Designing a minibinder for a Rhodococcus rhodnii COQ10 START domain protein

How can a small helical protein cover a patch of oily side chains while accommodating the charged groups and loop backbone around it? That is the problem posed by this site on the coenzyme Q-binding protein COQ10 START domain-containing protein of Rhodococcus rhodnii. All structures and effects described here come from computation, not from experiment.

Target sequence: MIWIRHSGVTAVPAPLAFEYVSDHWYVPDWMFGLSRFDPVGDVERGLGAKYAASLKLGPKVFEATVRTTEWTENELFVLETVDGFAHSSRWHFEAVSPDETRLNVEFGYGLPGGLAGKALGKLVEPMVGEAVRRTESELRTKLEARYYAD

Starting binder, with 92 residues and three helices: DLEKLKKLIKKVKDVIEKVRDVKNMSKEEKERLVKQIEDQLEDAEEFYKELEEEKEENPDDDDVIDLIEALIFVAEFMIGFYEKLVKDISNQ

Here is the predicted structure of the unmutated complex.
């Protein structure tokens, strides 16, 4: 699995940033290519929560079920694929001040096609990195707009 | 096919560098960048179509099938990536 890291600071307190980013309802609003992110089963939030995700890339829709594998309220959550396209992401919230949060994101991906997919993964890293950066930028914009609108 | 992908990726890297500067671009510079991206999107779509045709024609070798499927995924991502960039720039 190939990992891309991104870090940015948002002018929103860590509990509010964590609440927004971890809320499945808002994820399609800011996550690149994501058209659906709906809870599966009884647990909709926190450790063990599962989500059905639909990712549209050009002419193709990819499906996955992801699960929250780590959860520390207001500090950290981790999503990992349990079925479908390979994905892992780590979302870390670091309070820099009472009104500022550093969001540290680690995004892991694997390509289909076995050994061929592994060989090609390095070549696509620039595109995935930019998509992650743009996702984080959109997230910050939506989050700050929500917070300062009241 | 791999050589064609490498050429397409080089073009993606060029666009990525330019897009990071979009806030400093004039209206005319943004329009030229959008035109460049749209041209490269057409190239990616053509590559995608060629790969789908190759997939239909080459059923018997698992290593060839794996490579074609990986290339198809990359083309799909590239198309979606370019479409997002055009939308973002056009809305600024």
């Amino acid at each position: 699995m190939i990992w891309i890291r991104h870090s940015g600071v948002t002018a929103v307190p860590a509990p509010l940033a964590f609440e927004y980013v971890s809320d499945h309802w808002y994820v399609p609003d800011w996550m690149f290519g994501l058209s659906r992110f709906d809870p599966v089963g009884d647990v909709e939030r926190g450790l063990g929560a599962k989500y059905a995700a639909s990712l549209k890339l050009g002419p193709k829709v990819f499906e996955a079920t992801v699960r929250t594998t780590e959860w520390t309220e207001n500090e950290l959550f981790v999503l990992e694929t349990v079925d479908g396209f390979a994905h892992s992401s780590r979302w870390h919230f670091e309070a820099v001040s009472p009104d500022e949060t550093r969001l540290n994101v680690e995004f892991g991906y694997g390509l289909p096609g076995g050994l061929a997919g592994k060989a090609l993964g390095k070549l696509v890293e620039p595109m995935v990195g930019e998509a992650v950066r743009r996702t984080e930028s959109e997230l910050r914009t939506k989050l700050e707009a929500r917070y300062y609108a009241d | 096919d791999l050589e064609k992908l490498k050429k397409l990726i080089k073009k993606v890297k060029d666009v990525i560098e330019k897009v990071r500067d979009v806030k400093n671009m004039s209206k005319e510079e943004k329009e030229r960048l959008v035109k460049q991206i749209e041209d490269q999107l057409e190239d990616a779509e053509e590559f995608y179509k060629e790969l789908e045709e190759e997939k239909e024609e080459n059923p018997d070798d698992d290593d060839v099938i794996d490579l074609i499927e990986a290339l198809i995924f990359v083309a799909e991502f590239m198309i979606g990536f370019y479409e997002k960039l055009v939308k973002d720039i056009s809305n600024q």

Each trial mutates the incumbent, the best design so far. Residues belong to the binder unless marked as the target's.

1. Q: In helix 1, Leu5 grazes target Leu120 and Leu123, and Ile9 grazes target Leu123, Val124 and Met127. True or false: L5I/I9M changes predicted binding very little. A: False; predicted binding improves, and this becomes the incumbent. Ile5 settles against target Leu123, and Met9 against target Val124 and Met127. Snugger nonpolar contact probably helps, though neither mutation is tested alone.

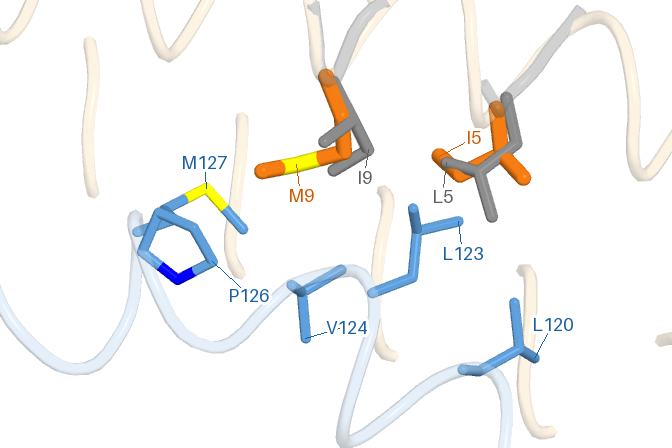
L5I/I9M near target Leu123, Val124 and Met127, with old side chains gray, new ones orange and target residues blue. Dashes in these pictures mark polar contacts in a single prediction; the discussion ignores those that don't recur across predictions.

2. Q: Lys13 in helix 1 rests on target Pro126, and Tyr48 in helix 2 on target Pro59. Is K13S/Y48H expected to bind worse? A: No, about equally, and the incumbent stays. Both smaller side chains only brush their prolines, suggesting that these contacts contribute little here.

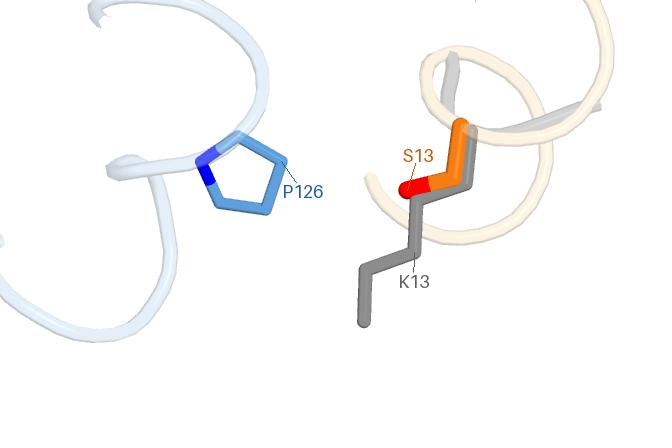
K13S beside target Pro126.

3. Q: Lys6 in helix 1 meets target Leu123. In helix 3, Gly80 skims target Phe32 and Gly58, while Phe81 covers target Met127, Glu130 and Ala131. Does K6Y/G80H/F81Y do anything to predicted binding? A: Yes, it weakens it greatly. Tyr6 keeps the leucine contact and His80 reaches target Phe32 and Leu57, but Tyr81 retains only target Glu130. Its hydroxyl may suit this spot poorly, although the other mutations could share the blame.

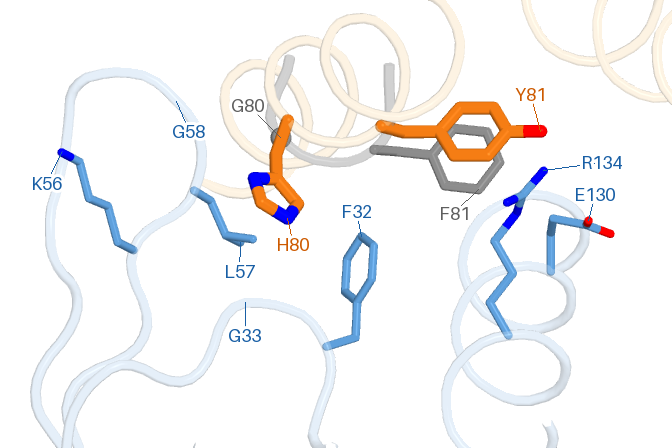
G80H/F81Y near target Phe32, Leu57 and Glu130.

4. Q: Tyr48 lies against target Pro59, Gly80 skims target Phe32 and Gly58, and Asp88 in helix 3 forms a salt bridge with target Arg134. Where does Y48I/G80R/D88W land relative to the incumbent? A: Above it in predicted binding, so it takes over. Ile48 has no stable contact, but Arg80 lies along target Phe32 and Leu57, Trp88 leans on target Arg134, and Glu52 pairs with target Lys60. The added contact may outweigh what is lost.

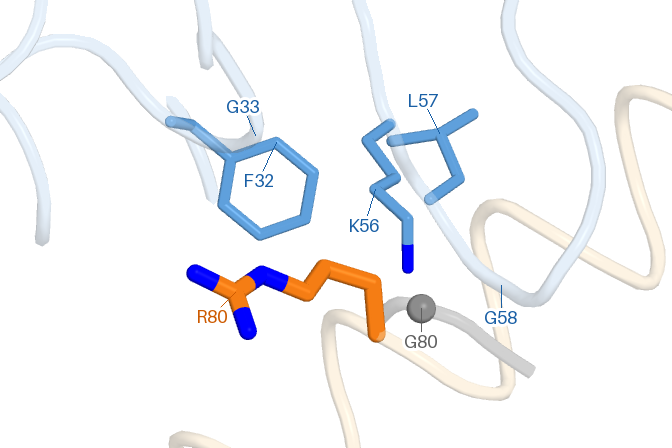
G80R near target Phe32, Leu57 and Gly58.

5. Q: Lys6 meets target Leu123, and Phe81 now touches target Phe32, Met127, Glu130 and Ala131. True or false: K6Y/F81I changes predicted binding very little. A: False; it deteriorates. Both positions keep their partners, so contacts there do not explain the loss. Isoleucine may fill the space less well than a flat ring, but Tyr6 is also a suspect, as in trial 3.

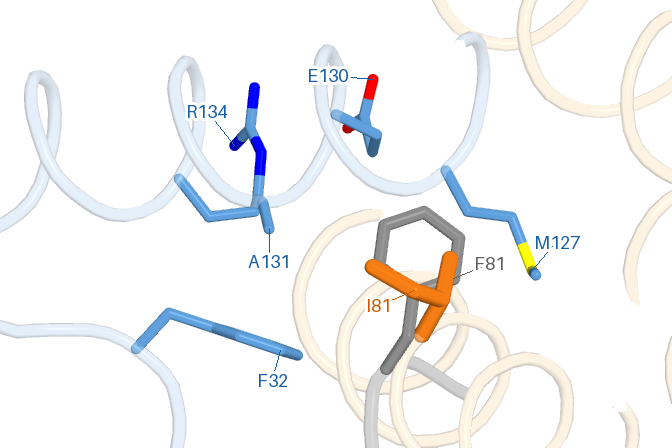
F81I among target Phe32, Met127, Glu130 and Ala131.

6. Q: Ile5 touches target Leu120, Glu76 in helix 3 touches target Leu57 and Lys60, and Arg80 touches target Phe32 and Leu57. Is I5V/E76M/R80N predicted to bind worse? A: Yes, worse. Those contacts persist and Met76 adds target Pro59, but Met9 leaves target Leu123 and Lys84 loses a salt bridge to target Glu138. The cost may therefore be indirect.

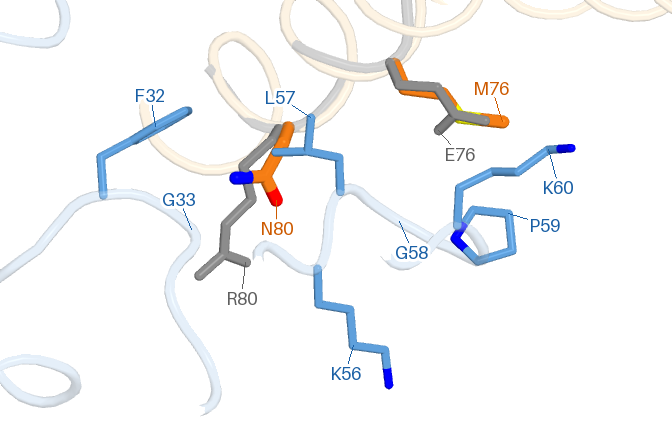
E76M/R80N near target Phe32, Leu57, Pro59 and Lys60.

7. Q: Lys18 in helix 1 and Ser90 in helix 3 make no lasting contact with the target. Does K18L/S90K affect predicted binding at all? A: Not really; it is neutral and is not kept. Neither replacement engages the target, which probably explains the indifference.

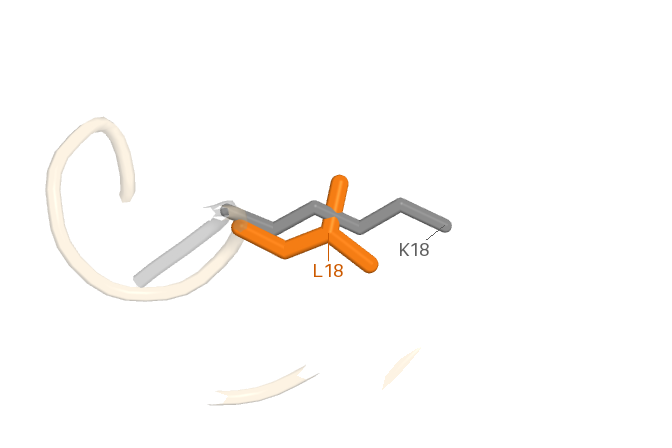
K18L, with no target residue close enough to draw.

8. Q: Val19 in helix 1 grazes target Arg134. In helix 3, Asp66 grazes target Pro112 and Gly113, while Phe77 nestles among target Phe32, Leu57, Met127, Val128 and Ala131. Where does V19A/D66N/F77L land? A: Far below the incumbent in predicted binding. Ala19 stays marginal, Asn66 loses touch, and Leu77 falls short of target Val128 and Ala131. An underfilled hydrophobic pocket is the likeliest cause, though F77L is not isolated.

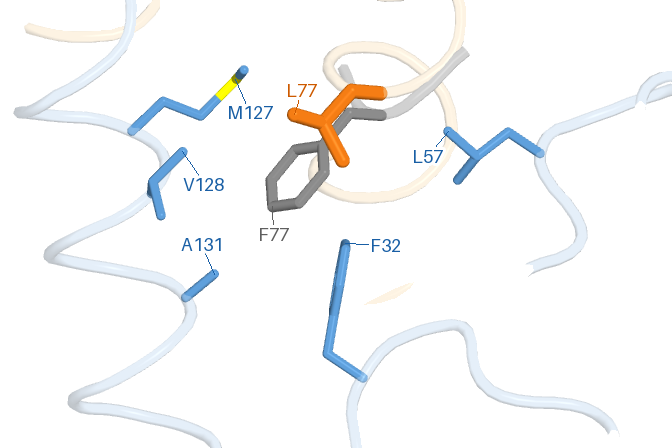
F77L among target Phe32, Leu57, Met127, Val128 and Ala131.

9. Q: In helix 1, Ile16 touches target Glu130, and Arg20 forms a salt bridge with it while lying near target Arg133. Phe81 contacts target Phe32, Met127, Glu130 and Ala131. True or false: I16R/R20K/F81M changes predicted binding very little. A: False; it deteriorates sharply. The variant cannot be placed reliably on the target, so its contacts are unknown. Extra positive charge near target Arg133 and loss of the ring at 81 are both plausible causes.

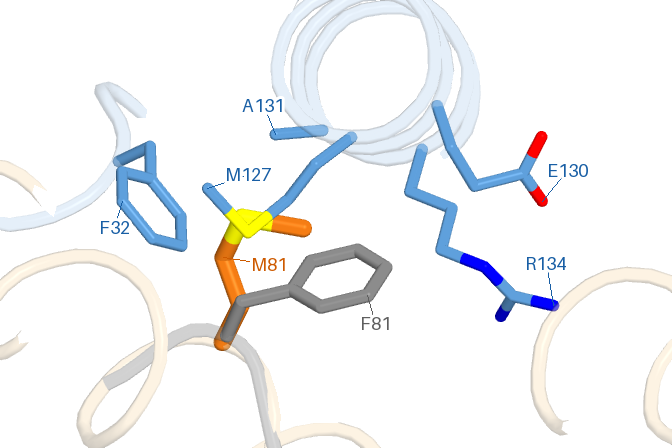
F81M, with the variant laid onto the earlier design's pose, near target Phe32, Met127 and Glu130.

10. Q: Ile48 has no regular partner, and Glu76 lies against target Leu57 and Lys60. Is I48Y/E76A expected to bind worse? A: No, better, and it becomes the incumbent. The restored Tyr48 covers target Pro59 and Lys60, while Ala76 fits against target Leu57 and Phe62. Alanine may avoid burying a charge while leaving room for the tyrosine.

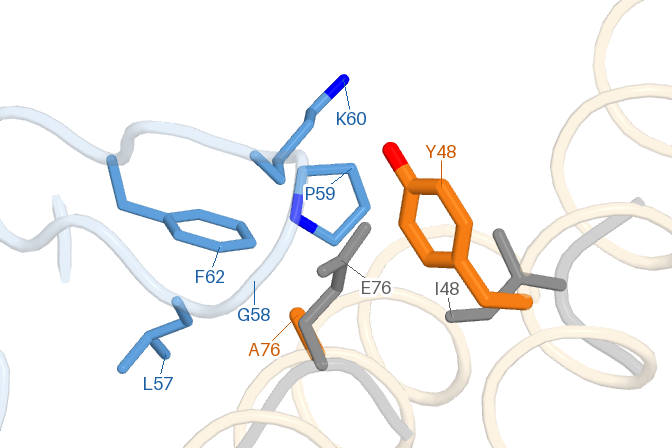
I48Y/E76A near target Leu57, Pro59, Lys60 and Phe62.

11. Q: Phe73 in helix 3 sits among target Leu55, Leu57, Phe62 and Leu111, and Phe81 covers target Met127, Glu130 and Ala131. Does F73Y/F81Q do anything to predicted binding? A: Yes, it weakens it. Tyr73 trades target Leu55 and Leu57 for target Phe85 and Pro112. Gln81 touches target Phe32 and Met127, hydrogen-bonding to the latter's backbone. That bond probably cannot repay the cost of putting polar groups in oily surroundings.

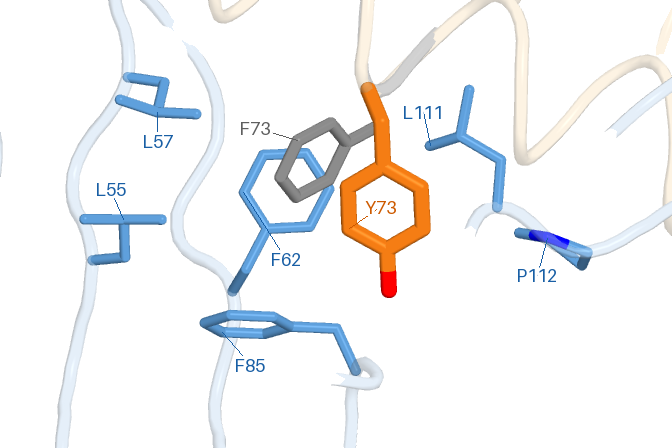
F73Y among target Leu55, Leu57, Phe62, Phe85 and Leu111.

12. Q: Glu52 in helix 2 forms a salt bridge with target Lys60, Asp66 touches target Pro112, and Phe73 occupies the same nonpolar cluster. Where does E52A/D66N/F73L land? A: On par in predicted binding, so the incumbent stays. The bridge disappears, Asn66 keeps its contact, and Leu73 holds only target Phe62 and Leu111. The bridge seems dispensable, and a smaller hydrophobe at 73 adequate.

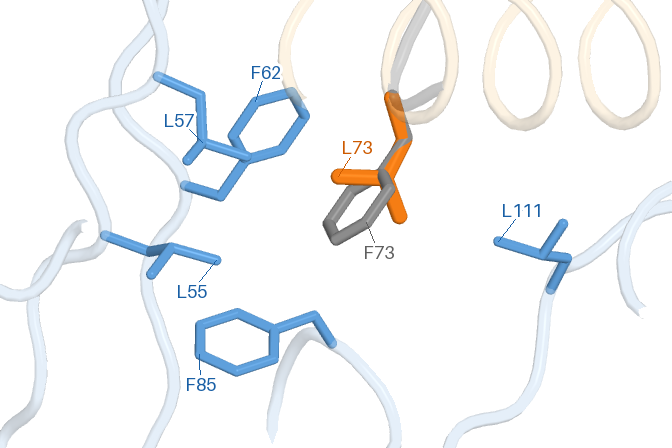
F73L near target Leu55, Leu57, Phe62 and Leu111.

13. Q: Ile5 rests on target Leu120 and Leu123, while Ile72 in helix 3 brushes target Lys60 and Phe62. True or false: I5R/I72M changes predicted binding very little. A: False; it deteriorates greatly. Arg5 keeps only target Leu120, Met72 has no stable contact, and Leu2, Lys6 and Met9 lose nonpolar contacts. A charge beside the target's leucines probably unsettles this end of helix 1.

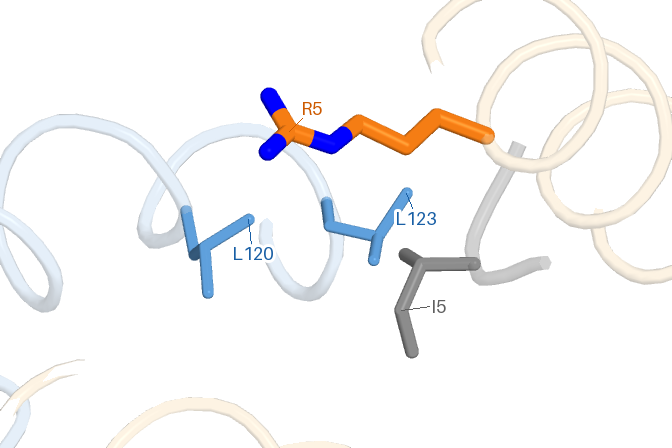
I5R near target Leu120 and Leu123, with the old binder laid onto the new pose.

14. Q: In helix 3, Ala70 abuts target Pro112, and Ala76 abuts target Leu57 and Phe62. Is A70E/A76E predicted to bind worse? A: Yes, far worse. Yet Glu70 gains contacts, including hydrogen bonds to the backbone of target Gly114 and Gly117. Glu76 reaches target Lys60, which Tyr48 loses. Stripping water from the carboxylates likely costs more than the new contacts return.

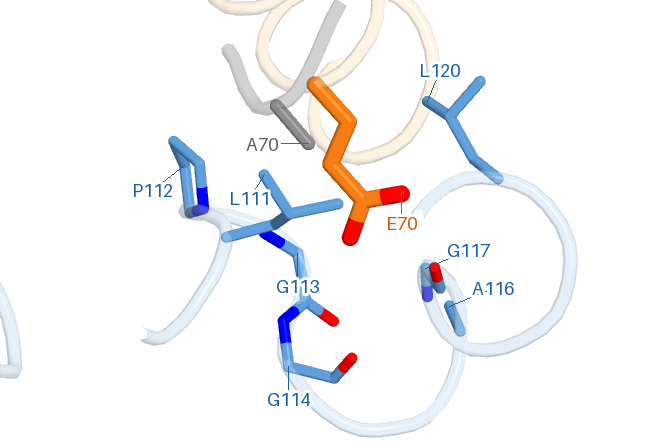
A70E near target Pro112, Gly114, Ala116 and Gly117.

15. Q: Val12 in helix 1 touches target Met127, Val74 in helix 3 touches target Leu120 and Val124, and Ala76 touches target Leu57 and Phe62. Does V12A/V74I/A76E alter predicted binding at all? A: Yes, it weakens it. Ala12 loses contact, Ile74 adds target Leu111, and Glu76 hydrogen-bonds to the backbone of target Gly58 and Lys60, while Tyr48 and Glu52 lose that lysine. A gap at 12, crowding at 74 or charge at 76 could each contribute.

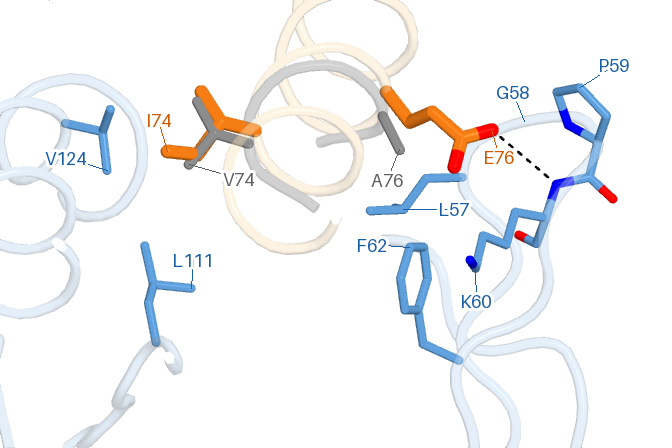
V74I/A76E near target Gly58, Lys60, Leu111 and Val124.

16. Q: Met9 spans target Val124, Pro126 and Met127, and Leu67 in helix 3 meets target Ala116. Where does M9I/L67S land? A: Level with the incumbent in predicted binding, and it is not kept. Ser67 disengages, while Ile9 contacts target Leu123, Val124 and Met127. Either hydrophobe appears to serve at 9 in this setting.

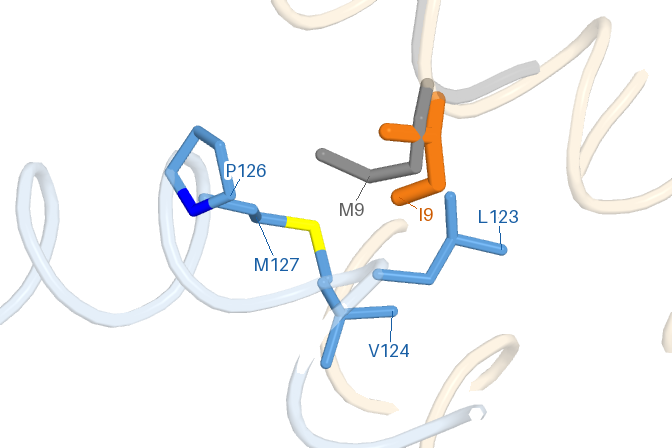
M9I near target Leu123, Val124, Pro126 and Met127.

17. Q: Leu71 in helix 3 touches target Leu120, and Arg80 lies along target Phe32 and Leu57. True or false: L71M/R80A changes predicted binding very little. A: True, and the incumbent stays. Met71 only grazes its partner, while Ala80 keeps both of arginine's. Position 80 apparently needs neither length nor charge.

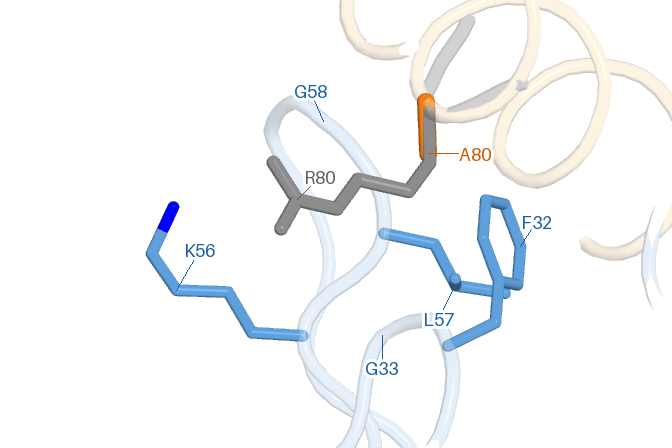
R80A near target Phe32 and Leu57.

18. Q: Lys13 meets target Pro126, Val74 meets target Leu120 and Val124, and Leu85 in helix 3 meets target Arg134. Is K13L/V74I/L85F expected to bind worse? A: Yes, worse. All keep their partners and Ile74 adds target Leu111, but Ile5 loses target Leu120 and Leu123. Ile5 also loses contact in trial 15, hinting that extra bulk at 74 displaces helix 1.

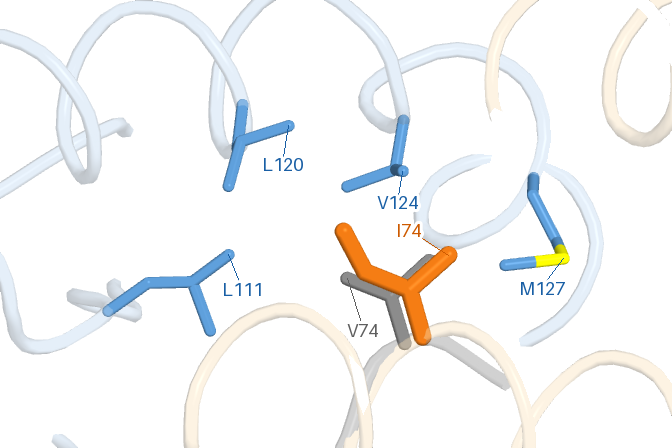
V74I among target Leu111, Leu120, Val124 and Met127.

The best design overall comes from trial 10. It carries L5I/I9M/E76A/G80R/D88W and is predicted to bind far better than the start, with a confidently modelled interface.

Final sequence: DLEKIKKLMKKVKDVIEKVRDVKNMSKEEKERLVKQIEDQLEDAEEFYKELEEEKEENPDDDDVIDLIEALIFVAAFMIRFYEKLVKWISNQ

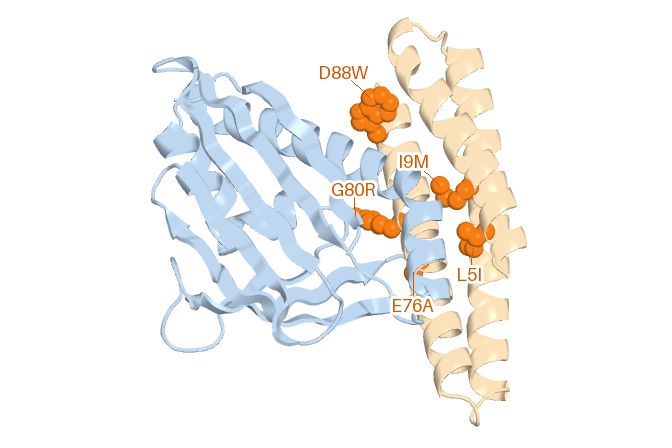
The final complex, with the target pale blue, the binder pale orange and side chains that differ from the start as orange spheres.

What does this target want? Because the mutations come in groups, preferences at single positions are inferences. The predictions favor a nonpolar face on helix 3, centered on Phe77 and Phe81 against target Met127 and Ala131, with phenylalanine or leucine at 73. Small side chains suit the spaces between: Ala70, Val74 and Ala76. On helix 1, they favor isoleucine at 5 and methionine or isoleucine at 9, facing the target helix from Leu120 to Met127. At the rim, the favored design places Tyr48 over target Pro59 and Lys60 and Trp88 against target Arg134, and either arginine or alanine serves at 80.

The predictions disfavor variants that shrink Phe77, replace Phe81, enlarge Val74, or put charge at 5, 70 or 76. New hydrogen bonds to the target's backbone do not rescue such variants, so a close nonpolar fit appears to matter most.